Scientist: The target is the ribonuclease P protein component from Erysipelothrix sp.: MKKERRIKRADEFQGIIKKRNSELNSKFVIYHVPKQESYARVGVSVGKKLGNAVLRNKVKRQLRMMIQDIYQKSYSFDSVVIVRSKYFKSDYASNKQELNELFDYIEQRRYANAKIK

The starting design is an 82-residue minibinder: MSEELRLVREMAEALERIFAENRELRRMIAEARRDAEEEERRGRRREIIQIGFFLIYIWDVFSGRKYEEEYELADRFEELAD

Here is the predicted structure of the unmutated complex.
């Protein structure tokens, strides 16, 4: 995933999350705000209750790979992606499909009407 | 009072104790709690659930270890959200 598309700073993470605009499915919670640049930016978060640092870094790498493939589409929002525990009950391809579906849902439900206007 | 709101209140109280020295987080937690009570009055279960996940994230990102009761609350809330 391109470096400029990553949200890494704690104040940016907190700023997105404190807006409390989110959507969820069984695997993910995604907080979103309108993008600030011409490209969408994304941060990933894997909670400490899900495992040790080695496991959490592995999951973050998996998510960044998924997002790199998903972001061939242009999205209207910046996001923070949070992993739920059921992520570990599914394989990579299933998790990627569910992540993609949630990104598309957010775009269609929350942002597509604003673009049309 | 819904089960979702009971859990949100319980989580918020625990987090306010954990983050007693963090004014910004206490304010965010208190605001989330008030919003959950308002959403209960409006019958908006989904919004209460989203607020619960916000509190879980606050706890997960900003707390250290030693908060096993909060893990139990988070697990109970995950079960309700499914």

What is the site like?

Colleague: Target residues I17, V29 and I82 form a hydrophobic patch bordered by basic R20, K49, R84 and K86. The binder's third helix lays aromatic side chains across it, while acids elsewhere pair with basic residues. Nothing here is measured in a lab: both the structures and the verdict on each mutation are computed.

Scientist: Take E47→R with V61→F, in the binder's third helix. E47 has no steady contact, and V61 grazes target K48. Does this variant bind more tightly?

Colleague: Yes, it is predicted to, and it becomes the current lead. R47 still has no steady partner and F61 only grazes K48, so the contacts don't explain the gain.

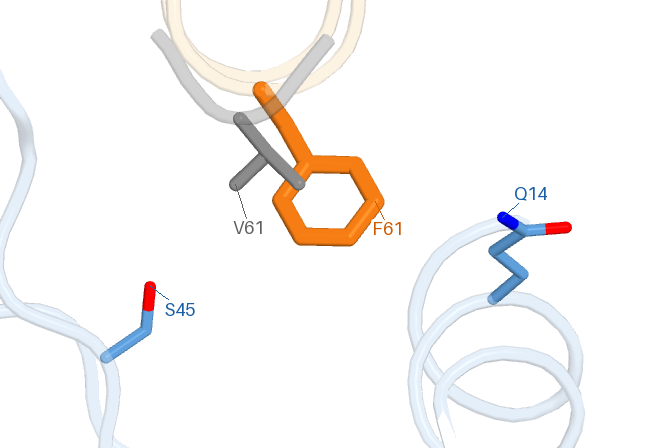
V61→F near target Q14 and S45, with the old side chain gray, the new one orange and target residues blue. The close-ups each come from a single predicted structure, whose polar contacts are dashed; some don't hold up in repeat predictions, and the text doesn't count them.

Scientist: How would you describe the impact of R47→E with Q50→A? R47 has no lasting contact, while Q50 hydrogen-bonds to the backbone of target S22.

Colleague: Negative, the predictions say. E47 finds no partner, and A50 bonds through its backbone to target Y31. Losing the S22 bond may matter, but so may the charge reversal.

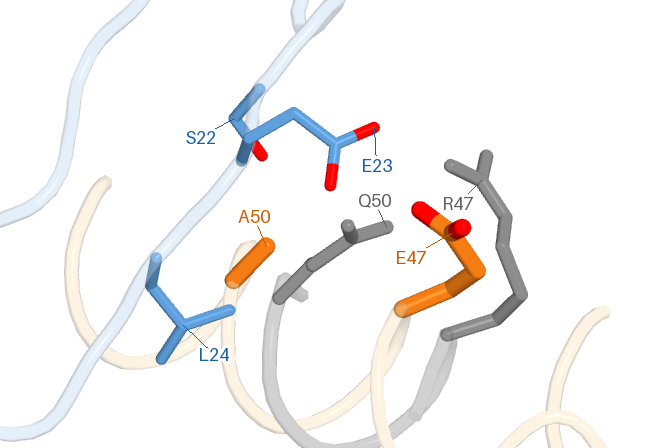
Q50→A and R47→E with target S22, E23 and L24.

Scientist: Would ordering A32→V with F53→A give me a better binder? A32, in the second helix, brushes target R20, and F53 rests against target L24, V29 and R84.

Colleague: No, a far worse one is expected, with no reliable placement on the target. Removing the ring plausibly leaves a hydrophobic gap, though V32 could contribute.

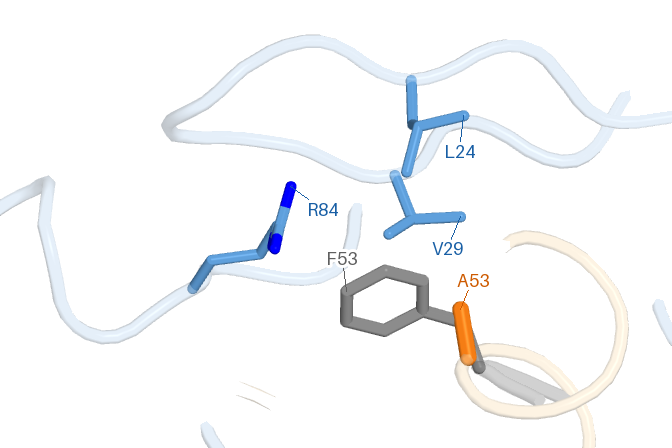
F53→A with target L24, V29 and R84.

Scientist: What's the effect of Q50→Y, F53→R and Y57→W? Q50 and F53 have the contacts just described, and Y57 lies against target I17 and I82.

Colleague: Negative, and strongly so in the prediction, which settles on no clear arrangement. Arginine beside target R84 may be repelled, or the larger rings may crowd the interface.

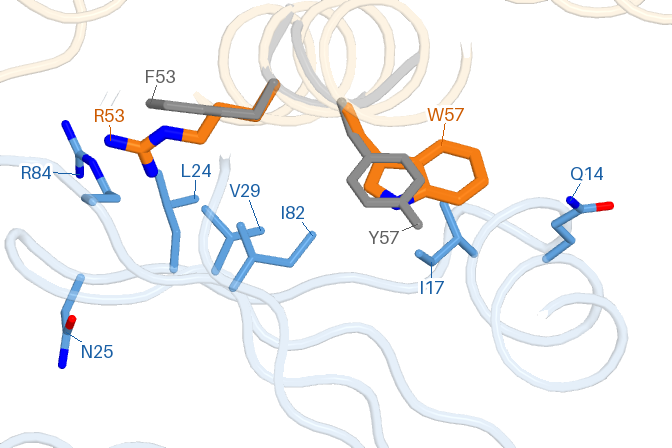
Y57→W and F53→R, overlaid on the earlier design's pose, near target I17, V29, I82 and R84.

Scientist: What is the net effect of D35→G, F62→W and Y71→F? D35 forms a salt bridge with target R20, F62 touches target Q14, and Y71, in the fourth helix, leans on target K49.

Colleague: A large predicted loss. G35 lets go of R20, W62 hardly reaches Q14, and F71 stays on K49. Binder E78 also loses its bridge to target R84. The missing charge pairs may be responsible, but no mutation is isolated.

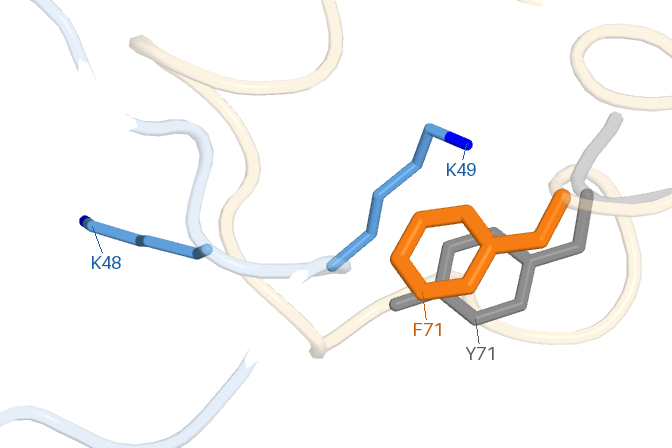
Y71→F with target K48 and K49.

Scientist: F53→Q with F62→N replaces the rings on target L24, V29 and R84 and on target Q14. Is binding tighter?

Colleague: No, it is computed to be far weaker, and the complex is uncertain. Polar amides probably cannot replace the rings' broad nonpolar surfaces.

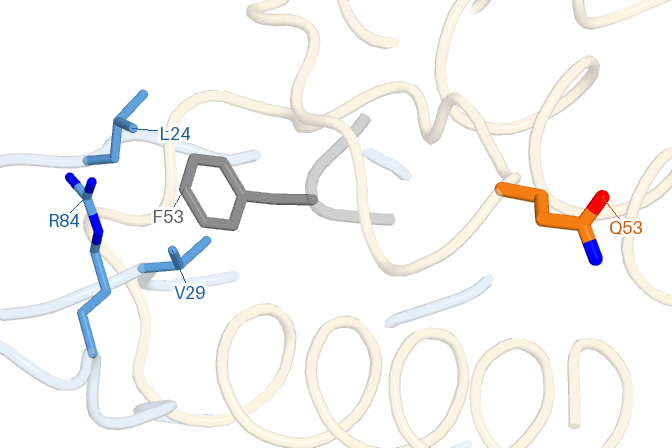
F53→Q, overlaid on the earlier design's pose, with target L24, V29 and R84.

Scientist: What about the impact of M28→I, F53→I and Y71→D? M28, in the second helix, sits against target K18, while F53 covers its usual patch and Y71 meets target K49.

Colleague: Very negative, most likely, as no dependable complex is predicted. Two rings disappear together, which may cost packing, but the blame can't be divided here.

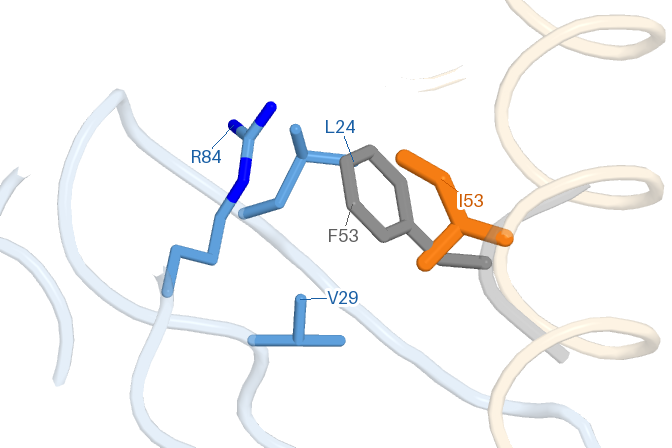
F53→I with target L24, V29 and R84.

Scientist: Would D35→R, F54→Y and D82→T give me a better binder? D35 pairs with target R20, F54 touches target I17 and R20, and the terminal D82 bridges target R84 and K86.

Colleague: No, a much worse one is predicted, without a convincing docked position. Removing two acids and putting arginine opposite R20 probably suits this basic surface poorly. The role of Y54 is unclear.

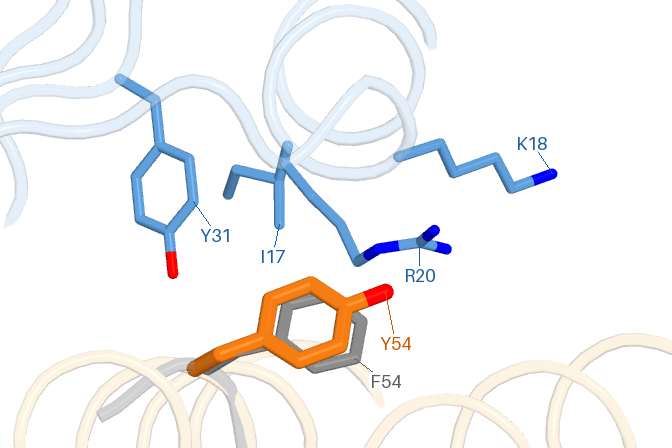
F54→Y with target I17, K18, R20 and Y31.

Scientist: What do D35→E and E78→D do? The old residues form salt bridges with target R20 and R84, respectively.

Colleague: Neutral, as modelled, so the current lead stays. Both bridges survive, and D78 adds a backbone hydrogen bond with R84. Charge seems to matter more than length here.

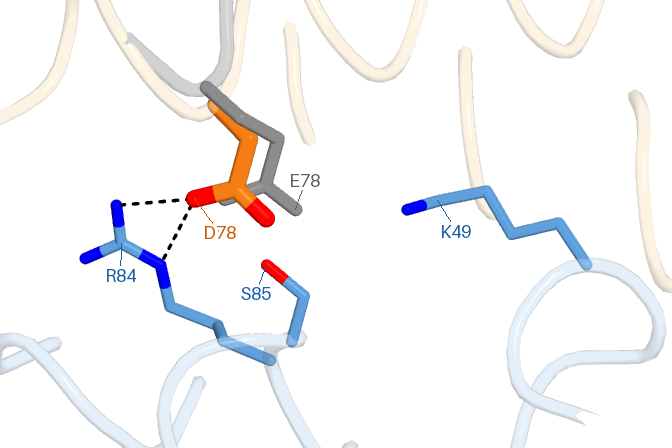
E78→D with target K49, R84 and S85.

Scientist: What is the net effect of F53→Y alone, at the ring touching target L24, V29 and R84?

Colleague: A predicted net loss. Y53 keeps V29 and R84 and hydrogen-bonds to the latter, but leaves L24. Salt bridges from binder R46 to target E23 and binder E78 to target R84 break. The hydroxyl may disturb more than it contributes.

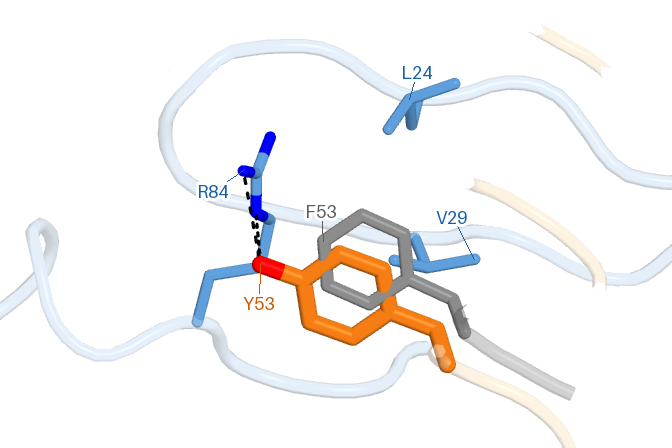
F53→Y with target L24, V29 and R84.

Scientist: Does F53→I alone, starting from those same three contacts, bind more tightly?

Colleague: No, predicted binding is far weaker. I53 only skims target V29, while binder Q50 loses target S22 and binder Y57 loses target I17. Hydrophobicity alone seems insufficient; the site apparently needs a flat ring's reach.

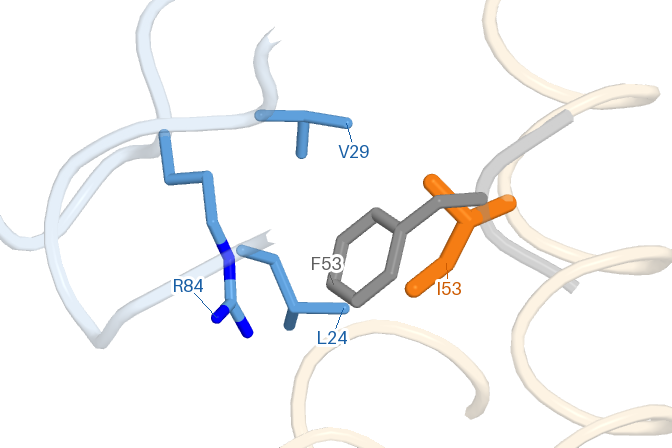
F53→I with target L24, V29 and R84.

Scientist: How would you describe the impact of A32→Y with D82→E? A32 just reaches target R20, and D82 pairs with target R84 and K86.

Colleague: Strongly negative in the prediction, with no trustworthy binding arrangement. E82 keeps the charge, so crowding by Y32 is a reasonable suspicion, though it isn't tested alone.

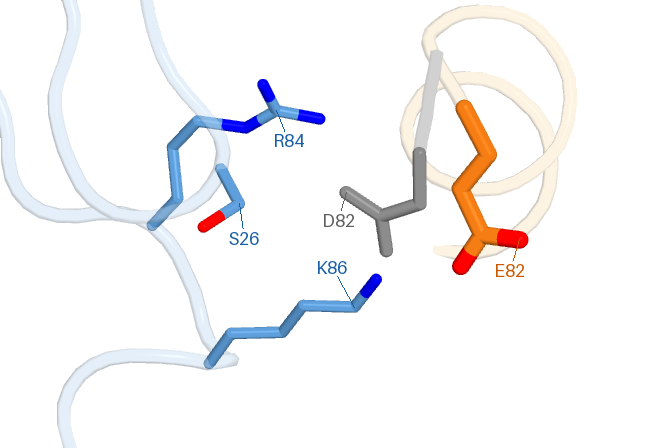
D82→E with target S26, R84 and K86.

Scientist: Would ordering Y57→H give me a better binder? That tyrosine sits on target I17 and I82.

Colleague: Yes, a far better one is predicted, and it becomes the current lead. H57 nestles against target V29, Y31 and I82 and hydrogen-bonds to Y31. Binder F61 gains target F13 and Q14, although binder D60 releases target G47 and K48. The smaller, polar ring probably lets the helix seat better.

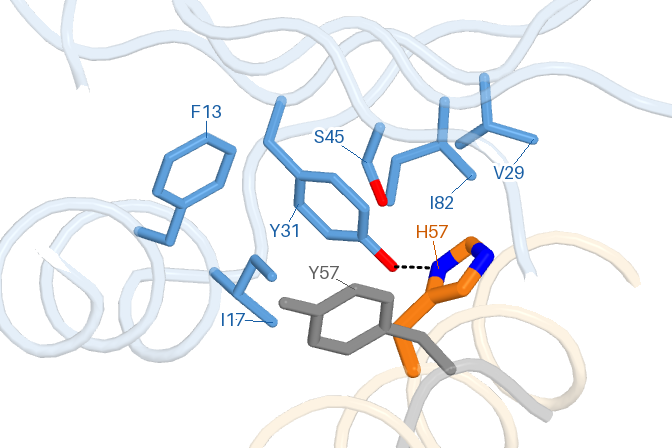
Y57→H with target F13, I17, V29, Y31, S45 and I82.

Scientist: What's the effect of F53→Y, F54→D and Y71→Q? On the target, F53 covers L24, V29 and R84, F54 covers I17 and R20, and Y71 meets K49.

Colleague: Negative, by prediction. Y53 keeps its neighbors and hydrogen-bonds to R84. D54 bridges R20 and bonds to target Y31 but abandons I17, while Q71 scarcely meets K49. Binder E78 switches from R84 to K49. The new polar contacts apparently don't repay what is lost.

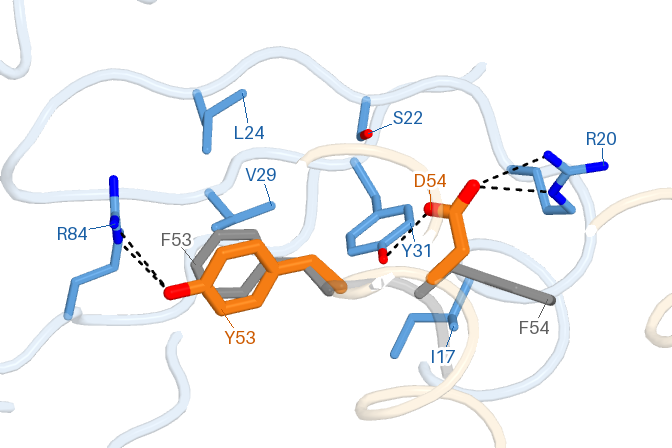
F53→Y and F54→D near target I17, R20, V29, Y31 and R84.

Scientist: What is the net effect of M28→I alone, where methionine rests on target K18?

Colleague: No net effect is expected, so it isn't kept. I28 also rests on K18, suggesting that either side chain can cover the lysine's hydrocarbon stem.

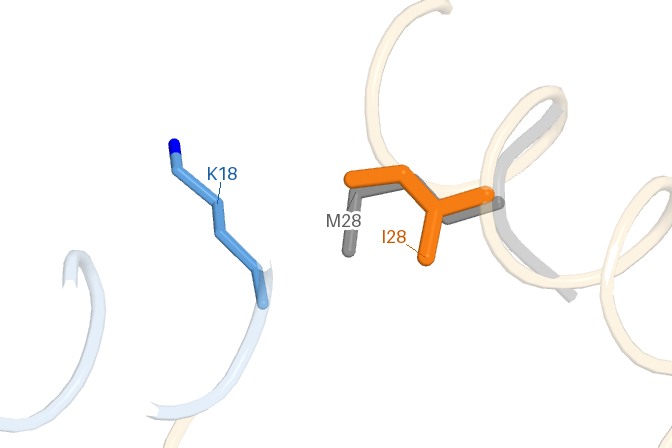
M28→I with target K18.

Scientist: Binder E24, in the second helix, forms a salt bridge with target K18. Does the E24→D variant bind more tightly?

Colleague: No, predicted binding is essentially unchanged, and the current lead stays. D24 keeps the bridge, presumably because the flexible lysine accommodates a shorter acid.

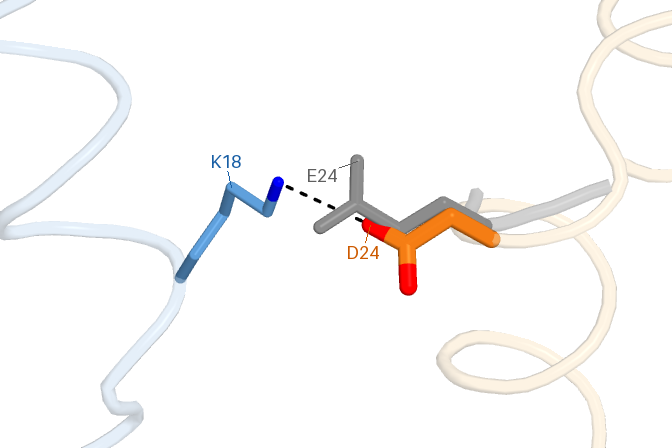
E24→D with target K18.

Scientist: How would you describe the impact of N22→D, R46→Y and I58→L? N22 sits in a loop without a steady contact. In the third helix, R46 bridges target E23 and bonds to target L24's backbone, and I58 brushes target I17.

Colleague: Positive, the predictions say, making this the current lead. Y46 hydrogen-bonds to E23, keeps the backbone bond and adds packing against L24, where binder I49 also replaces Q50 as a contact. D22 and L58 have no steady partners. Better coverage of L24 is a plausible cause, but none of the three is isolated.

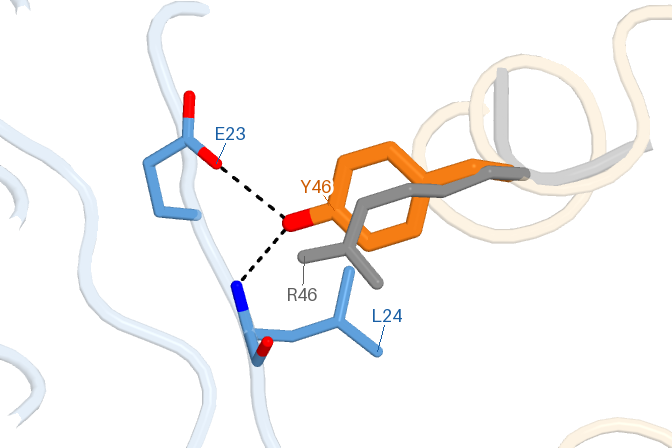
R46→Y with target E23 and L24.

Scientist: Which design is best overall?

Colleague: That one, with a confidently modelled interface and far better predicted binding than the start. It carries N22→D, R46→Y, E47→R, Y57→H, I58→L and V61→F: MSEELRLVREMAEALERIFAEDRELRRMIAEARRDAEEEERRGRRYRIIQIGFFLIHLWDFFSGRKYEEEYELADRFEELAD

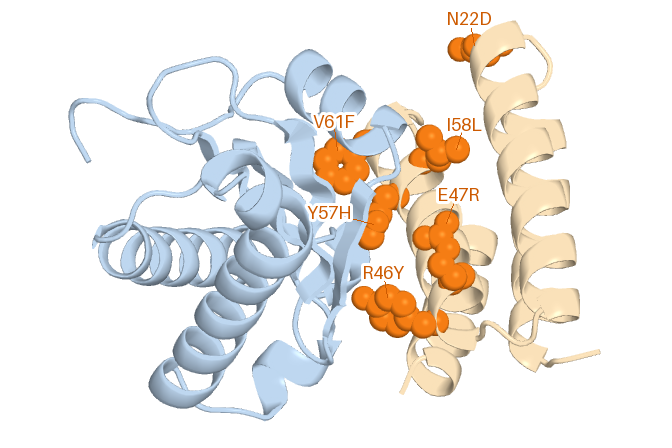
The final complex, with the target pale blue, the binder pale orange and side chains that differ from the start as orange spheres.

Scientist: So what does this target want from a binder?

Colleague: The predictions favor a row of rings along the third helix. The clearest preferences are phenylalanine at 53, over target L24, V29 and R84, and histidine at 57, bonding to target Y31. The best design also sets Y46 on target L24, F54 on target I17 and R20, F61 on target F13, I17 and I82, and F62 on target Q14, though their individual worth is untested. Binder Q50 holds the backbone of target S22, and binder Y71 covers target K49.

Around that core, the predictions favor acids at binder positions 24, 35, 78 and 82, facing target K18, R20, R84 and K86. Either acid appears to serve at the first three. They argue against tyrosine or isoleucine at 53 and, less certainly because those mutations come in groups, against small or polar residues there, bulk at 32, and removing the acids that face this basic rim.